# Antibody Fv variants against Gar1 of Thermogymnomonas acidicola

Target, H/ACA RNA-protein complex protein Gar1: MLMLEKCEVVSRVGQEIVVRVHNCVKMHARVFDANRREVGRVIRVFGPVASPYALVALNQQADADGLFIRC

Starting Fv: VH: EVQLVESGGGLVQPGGSLRLSCAASGFTFSKYEMNWVRQAPGKGLEWVSYIFPRIPTMYYADSVKGRFTISRDNAKNSLYLQMNSLRAEDTAVYYCARLPYYDPFDPDKYYGAYWGQGTLVTVSS VL: DIVMTQSPLSLPVTPGEPASISCRSSQSLVDSDGNNHLDWYLQKPGQSPQLLIYLASNRASGVPDRFSGSGSGTDFTLKISRVEAEDVGVYYCMQSYNSITFGQGTRLEIK

This is the structural model for those sequences.
């Protein structure tokens, strides 16, 4: 069963957000809002393997406090 | 025509500092992640750092973390590398590079790789 | 870090013969869409690196069709069907899945 993981937002500039993610998150993973709508994608993964960061590009308006990534 | 031109290399003593610059032209600089890659004499390529196009986030190889700082000035189409606490093993040709990136919203938008000519940094007593 | 391991590190080749270079990653490079974030570069003597193959199997613009890339996940191969004198140089694989890491390089020489 695939699970959605809530994003911990580190920073945001416009439609780009850096989040801390669980290490199950893949490059280009889909990003969802609290209503389960797809609102963006992971476009970079970086940082320690056990505790990576992701750069998310949004293609819709979305609140930073309600973003979830598919593992 | 995409061009990347590095400058600022030279001879420096261990423990010293040096600042590299890269002048970019022929593309919308502010849209692209930019990289420094180095190559010690007779050795392979080693990625050093990158910086995201707009969000002020950068990442470093462990070998330079805490000593090197990457930065950019999008208004001047320029990339920089501030190198502090230099060591003999930092001796290398330093390349400024725009490396391939595939936007999942437009996968064909960003292809190709562009490298400058490199600038030599020599750290020696 | 994702470690990239190339073999062989030295590859003497008779002109006109095929060549094959292996690259192995310590972690899978496949994204959620099935693309492998593995590129191949050639650095000719005295030059900056040039892109040959992107996303494991796609030839970059202007690269002759004697170059081909294959593989998925953790195991990748670059093949040259008929080596020519201008193919001399050092070949690097590069991953861009998590930050960026290069392989050690494979020096191709004409014997």
């Amino acid at each position: 069963m695939l699970m959605l993981e809530k994003c911990e937002v580190v920073s945001r500039v416009g439609q780009e957000i850096v989040v801390r993610v669980h290490n199950c998150v893949k490059m280009h993973a889909r990003v969802f809002d609290a209503n389960r709508r797809e609102v963006g994608r992971v476009i970079r993964v970086f940082g320690p393997v056990a505790s990576p960061y992701a750069l998310v590009a949004l293609n819709q308006q979305a609140d930073a406090d309600g973003l979830f990534i598919r593992c | 025509e995409v061009q990347l031109v590095e400058s600022g290399g030279g001879l420096v003593q261990p423990g010293g500092s040096l600042r590299l610059s890269c002048a970019a032209s022929g593309f919308t600089f502010s849209k692209y992640e930019m990289n420094w890659v180095r190559q010690a004499p007779g050795k392979g390529l080693e990625w050093v750092s990158y910086i995201f196009p707009r969000i002020p986030t950068m990442y470093y190889a462990d070998s330079v973390k805490g000593r090197f700082t990457i930065s950019r000035d999008n208004a001047k189409n320029s990339l920089y590398l501030q190198m502090n606490s230099l060591r003999a093993e930092d001796t290398a040709v330093y390349y400024c590079a725009r490396l391939p990136y595939y936007d999942p919203f437009d996968p064909d938008k960003y292809y190709g790789a562009y490298w400058g000519q490199g600038t030599l940094v020599t750290v020696s007593s | 870090d994702i470690v990239m391991t190339q073999s062989p590190l030295s590859l003497p080749v008779t002109p006109g013969e095929p060549a094959s270079i292996s690259c192995r990653s310590s972690q899978s490079l496949v994204d959620s869409d099935g693309n492998n974030h593995l590129d191949w570069y050639l650095q000719k003597p005295g030059q900056s690196p040039q892109l040959l193959i992107y996303l494991a199997s796609n030839r970059a613009s202007g690269v002759p069709d004697r170059f081909s890339g294959s593989g998925s996940g953790t195991d990748f191969t670059l093949k040259i069907s008929r080596v020519e004198a201008e193919d001399v140089g050092v070949y690097y694989c590069m991953q861009s899945y998590n930050s960026i890491t290069f392989g050690q390089g494979t020096r191709l020489e004409i014997k």

The site spans Gar1 strands and loops, with hydrophobic I43, F46 and L55 near basic R41 and R44. The heavy chain covers these strands and reaches S11 to V13, while light-chain CDR-L1 lies against K26, M27 and H28. Numbering is sequential along each chain, rather than by an antibody convention. All structures and binding effects are computed, not measured, and may be mistaken.

## 1. Light-chain N98→I

The N98→I variant is predicted to bind about as well as the starting Fv, which remains the working design. Both side chains rest against Gar1 V45 and F46 from CDR-L3, and the added hydrophobicity brings no evident benefit.

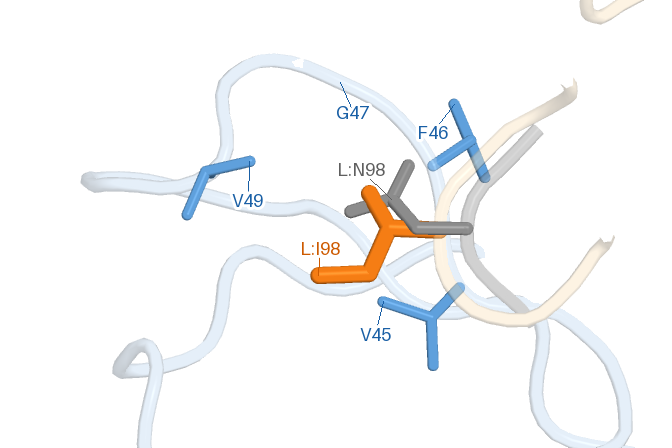
Light-chain N98→I near Gar1 V45 and F46, with the old side chain gray, the new one orange and target residues blue. The close-ups each come from a single predicted structure, whose polar contacts are dashed; the text follows the consensus of the predictions, so the two can differ.

## 2. Light-chain D31→P

Carrying D31→P, the modelled complex appears far less stable than the working design. D31 lies against Gar1 M27 and H28 and hydrogen-bonds to H28. Proline lacks the carboxylate and constrains the backbone, and either could explain why no reliable binding geometry emerges.

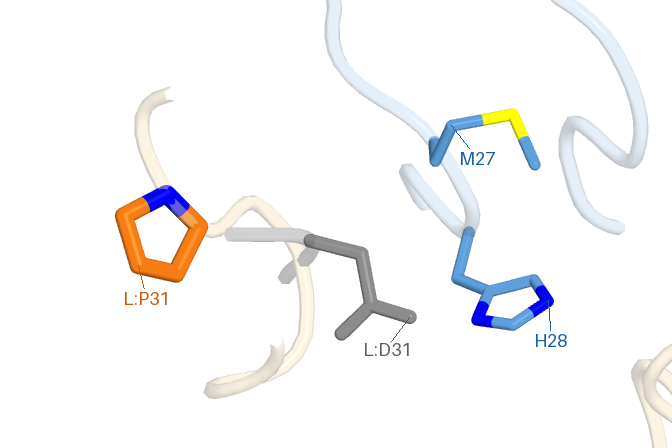
Light-chain D31→P with Gar1 M27 and H28.

## 3. Heavy-chain Y101→D + light-chain H37→F + light-chain S99→E

With these mutations, predicted affinity falls steeply. Originally, Y101 covers Gar1 I43 and R44, H37 touches M27, and S99 makes a backbone hydrogen bond with V45. The variant cannot be placed confidently, and no single mutation can be blamed.

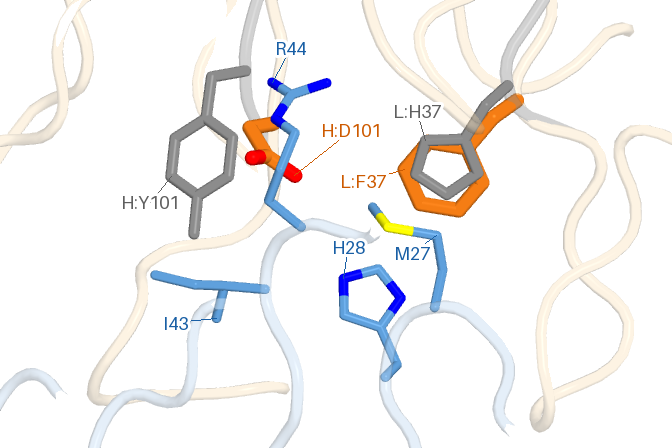
Heavy-chain Y101→D and light-chain H37→F with Gar1 M27, I43 and R44.

## 4. Light-chain D33→G

The D33→G variant probably binds less well, according to the prediction. D33 forms a salt bridge with Gar1 R41, whereas glycine makes no lasting contact; heavy-chain Y101 also slips off Gar1 I43. The charge pair seems worth keeping.

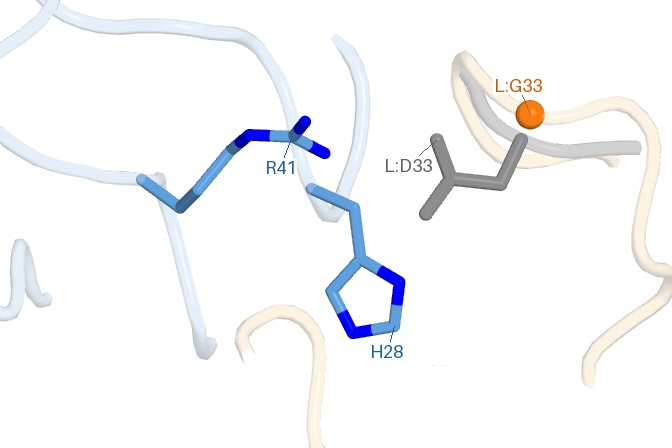
Light-chain D33→G with Gar1 H28 and R41.

## 5. Heavy-chain E33→L

With E33→L, the modelled complex appears more stable, and this becomes the working design. In CDR-H1, leucine gives up the glutamate's salt bridge to Gar1 R44 but still packs against that arginine. Heavy-chain R54 gains packing against Gar1 E16. One interpretation is that the salt bridge does not repay the cost of stripping water from a carboxylate.

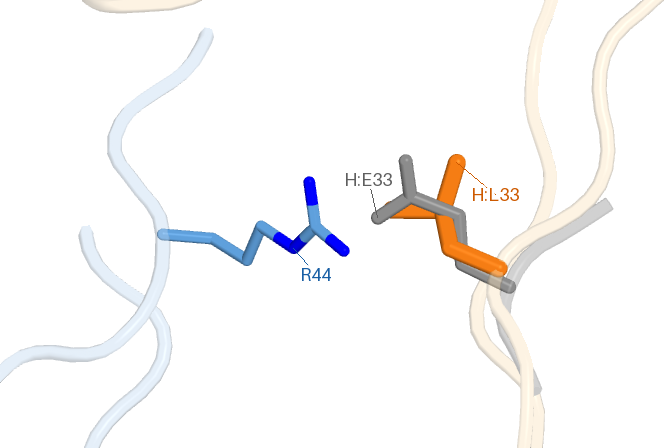
Heavy-chain E33→L with Gar1 R44.

## 6. Heavy-chain F52→L + heavy-chain Y101→R + light-chain N98→P

Should the Fv carry this combination, its affinity is expected to drop sharply. In the working design, F52 contacts Gar1 R44, F46 and L55. Y101 lies on R44 and hydrogen-bonds to the I43 backbone, while N98 touches V45 and F46 and bonds to the G47 backbone. The variant has no dependable pose to separate the effects.

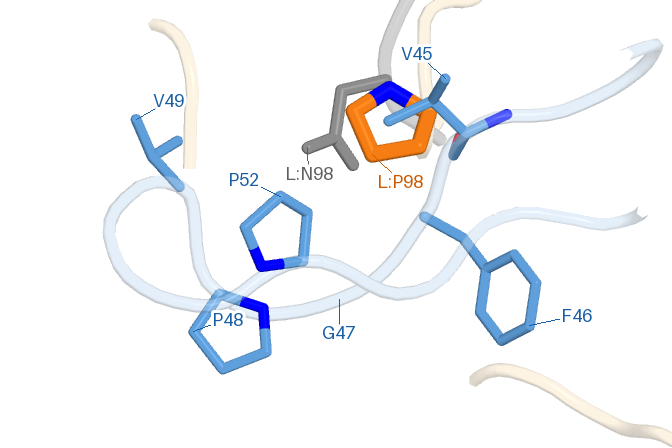
Light-chain N98→P, overlaid on the earlier pose, with Gar1 V45, F46 and G47.

## 7. Heavy-chain T57→R

The T57→R variant is predicted to bind much more weakly. T57, in CDR-H2, sits against Gar1 V18 and F46. The variant's orientation is uncertain, but a long, charged side chain plausibly fits this nonpolar spot poorly.

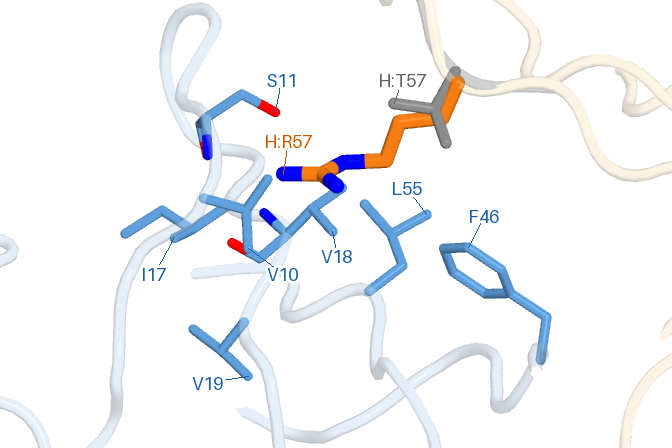
Heavy-chain T57→R, overlaid on the earlier pose, with Gar1 V18, F46 and L55.

## 8. Heavy-chain Y101→R

Carrying Y101→R alone, the computed complex looks less stable. This CDR-H3 position loses its packing on Gar1 R44 and its hydrogen bond to the I43 backbone. It now holds a positive charge close to R44, so repulsion likely adds to the loss.

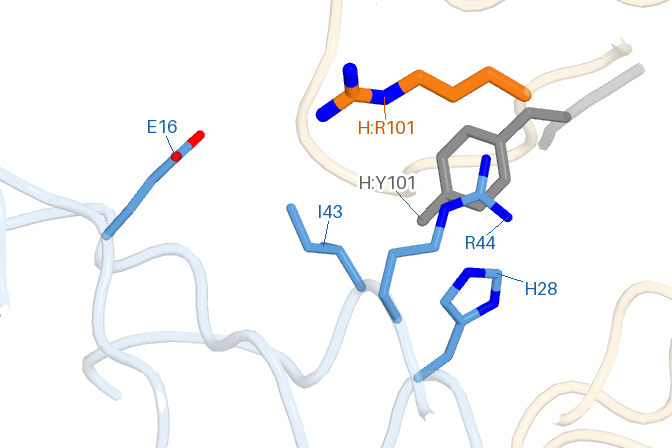
Heavy-chain Y101→R with Gar1 I43 and R44.

## 9. Light-chain D31→E

With D31→E, expected affinity falls steeply, and no trustworthy pose is found. Glutamate keeps the charge but is one methylene longer, suggesting that the fit against Gar1 M27 and H28 depends on aspartate's short reach.

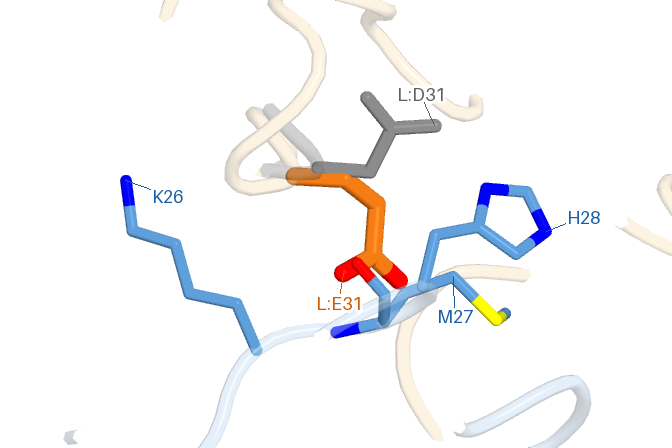
Light-chain D31→E, overlaid on the earlier pose, with Gar1 K26, M27 and H28.

## 10. Heavy-chain F52→L

The F52→L variant binds far worse in the prediction. The CDR-H2 phenyl ring spans Gar1 R44, F46 and L55, and with leucine the Fv finds no convincing placement. Hydrophobicity alone seems insufficient, and this mutation could account for much of the loss in variant 6.

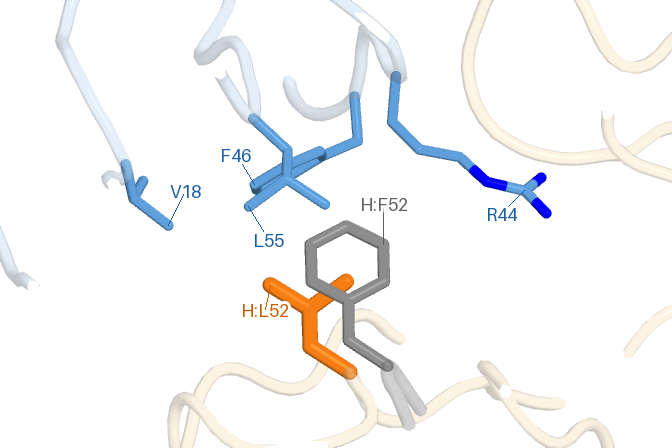
Heavy-chain F52→L with Gar1 R44, F46 and L55.

## 11. Heavy-chain T57→V + Y101→F + Y102→L

Carrying these mutations, the modelled complex appears more stable, and all three enter the working design. V57 keeps the contact with Gar1 F46 but not V18. F101 packs against I43 and R44 without tyrosine's hydrogen bond, and L102 retains both the packing and the backbone hydrogen bond to H28. Elsewhere, heavy-chain R54 loses its packing on Gar1 E16, and light-chain S32 its bond to the A29 backbone.

Each mutation removes a hydroxyl, which may make the interface easier to bury, but their individual contributions are unknown.

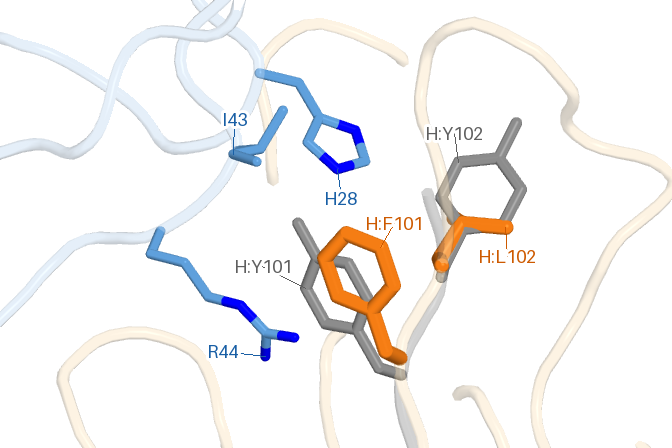
Heavy-chain Y101→F and Y102→L with Gar1 H28, I43 and R44.

## 12. Heavy-chain F101→P

Should the Fv carry F101→P, its predicted affinity declines. Where phenylalanine covers Gar1 I43 and R44, proline only grazes R44, and neighbouring heavy-chain L102 stops packing against H28. Proline is probably too small to replace the aromatic face.

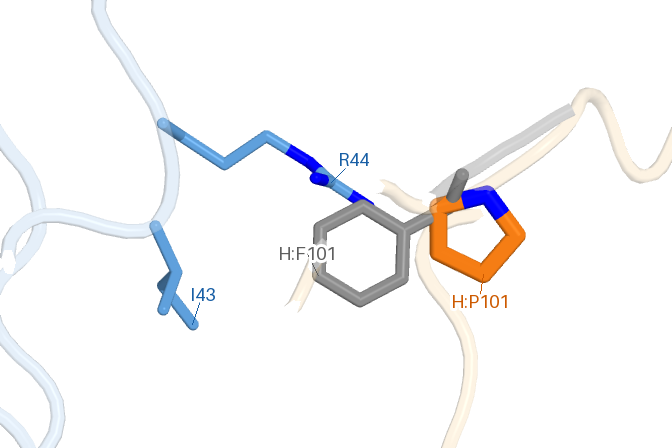
Heavy-chain F101→P with Gar1 I43 and R44.

## 13. Heavy-chain P104→Q

The P104→Q variant is predicted to bind far more weakly. P104 nestles among Gar1 H28, R41 and I43. Glutamine keeps H28 and R41 and even hydrogen-bonds to H28, but it leaves I43, and heavy-chain L102 loses its backbone bond to H28. Despite some new contacts elsewhere, proline's shaping of CDR-H3 may matter more.

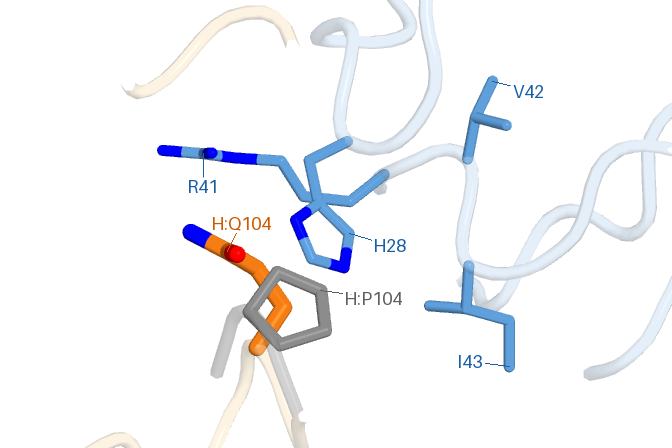
Heavy-chain P104→Q with Gar1 H28, R41 and I43.

## 14. Heavy-chain F101→M

With F101→M, the computed complex appears much less stable. Methionine holds neither Gar1 I43 nor R44. Hydrogen bonds from heavy-chain L102 to Gar1 H28 and from light-chain N98 to G47 also disappear, although others form. Together with the arginine and proline results, this suggests that the position needs a flat aromatic ring.

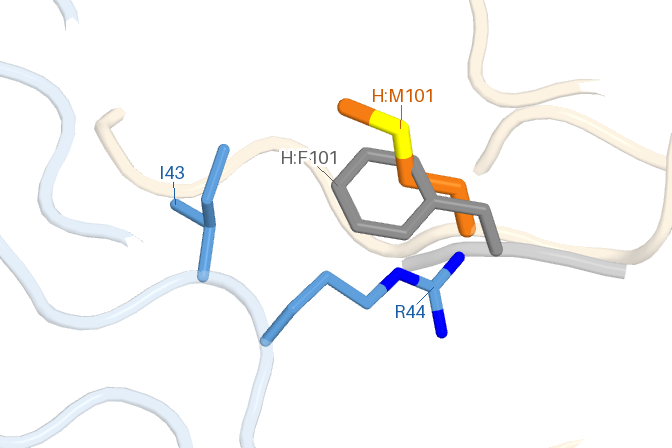
Heavy-chain F101→M with Gar1 I43 and R44.

## 15. Light-chain S32→D

With S32→D, affinity is expected to rise, and the mutation joins the working design. Aspartate keeps serine's contact with Gar1 K26 and the backbone pairing with M27. It gives up a hydrogen bond to the H28 backbone but packs against H28 and A29 and forms a salt bridge with R70. Heavy-chain P104 also gains a backbone bond to Gar1 R41. The added negative charge plausibly suits this basic edge of the site.

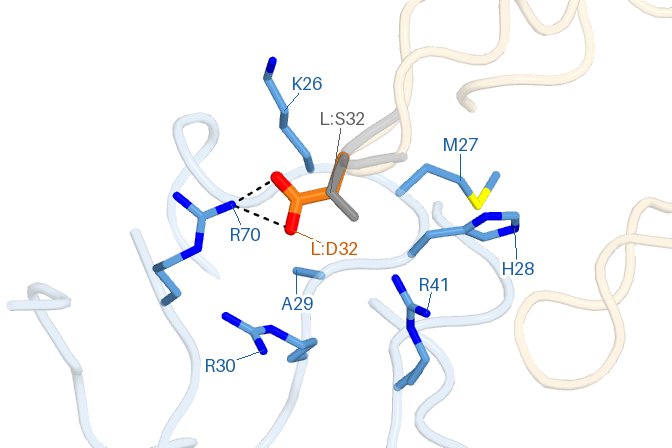
Light-chain S32→D with Gar1 K26, M27, H28, A29 and R70.

## 16. Heavy-chain F52→M

The F52→M variant binds less well in the prediction. Methionine reaches the same Gar1 residues, R44, F46 and L55, so the contacts alone do not explain the loss. As the leucine result also suggests, a broad, rigid ring may fit best.

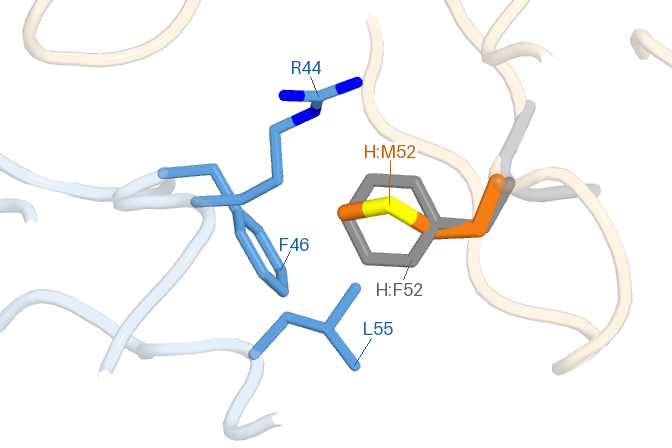
Heavy-chain F52→M with Gar1 R44, F46 and L55.

## 17. Heavy-chain Y32→H

Carrying Y32→H, the modelled complex appears about as stable as the working design, which is retained. Neither side chain at this CDR-H1 position makes steady contact with Gar1.

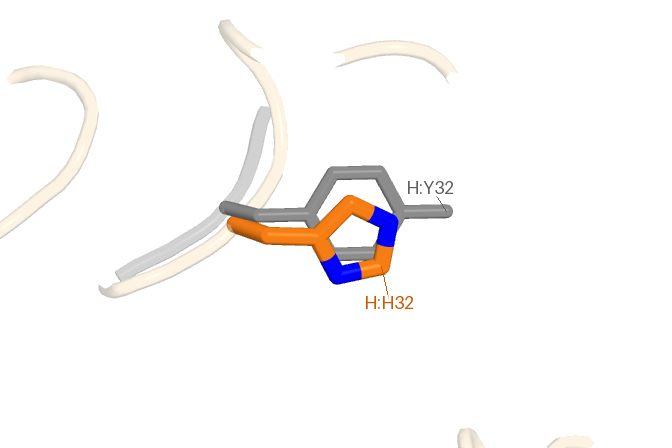
Close-up of heavy-chain Y32→H, with no Gar1 residue near enough to draw.

## 18. Light-chain D31→E

Should the current working design carry D31→E, its predicted affinity drops sharply. As in variant 9, no reliable pose remains. The intervening mutations apparently do not relax the need for aspartate against Gar1 M27 and H28.

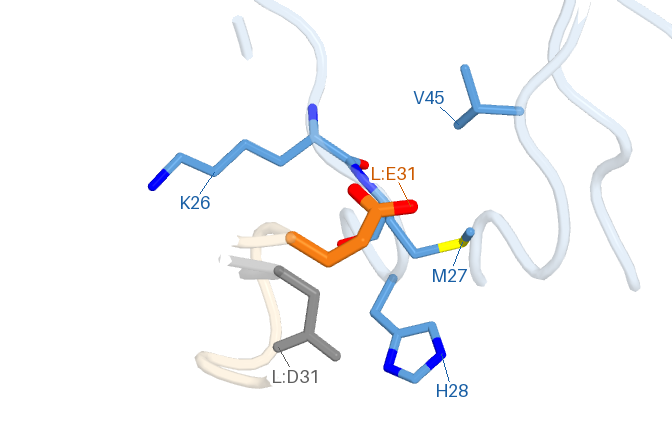
Light-chain D31→E, overlaid on the earlier pose, with Gar1 K26, M27 and H28.

## Final design and preferences of the site

The best design is variant 15, carrying heavy-chain E33→L + T57→V + Y101→F + Y102→L and light-chain S32→D. It is predicted to bind far better than the starting Fv, with a confidently modelled interface.

Final Fv: VH: EVQLVESGGGLVQPGGSLRLSCAASGFTFSKYLMNWVRQAPGKGLEWVSYIFPRIPVMYYADSVKGRFTISRDNAKNSLYLQMNSLRAEDTAVYYCARLPFLDPFDPDKYYGAYWGQGTLVTVSS VL: DIVMTQSPLSLPVTPGEPASISCRSSQSLVDDDGNNHLDWYLQKPGQSPQLLIYLASNRASGVPDRFSGSGSGTDFTLKISRVEAEDVGVYYCMQSYNSITFGQGTRLEIK

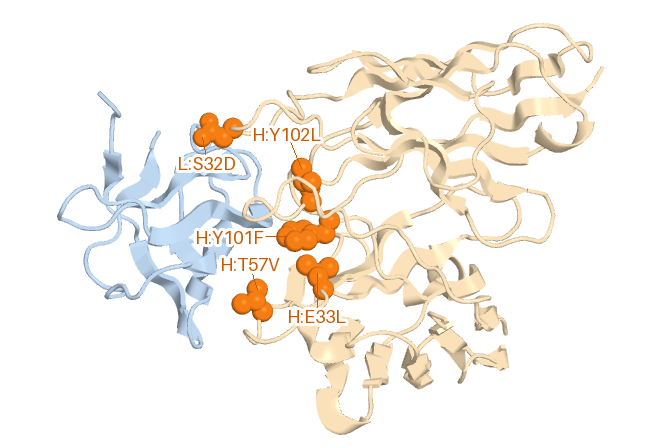
The final complex, with Gar1 pale blue, the Fv pale orange and side chains that differ from the start as orange spheres.

On the heavy chain, the predictions favor aromatic rings at position 52, against Gar1 R44, F46 and L55, and at position 101, against I43 and R44. They favor leucine over glutamate at 33, proline at 104, and a small uncharged residue at 57. Heavy-chain I55, Y59 and F105 complete the packing but are not varied.

On the light chain, they favor a run of aspartates: D31 hydrogen-bonding to Gar1 H28, D32 pairing with R70, and D33 pairing with R41. Light-chain Y97, N98 and S99 add hydrogen bonds to the target backbone.

The predictions disfavor arginine at heavy-chain 57 or 101, nonaromatic replacements at heavy-chain 52 or 101, removal of the light-chain D33 carboxylate, and even a conservative lengthening of light-chain D31.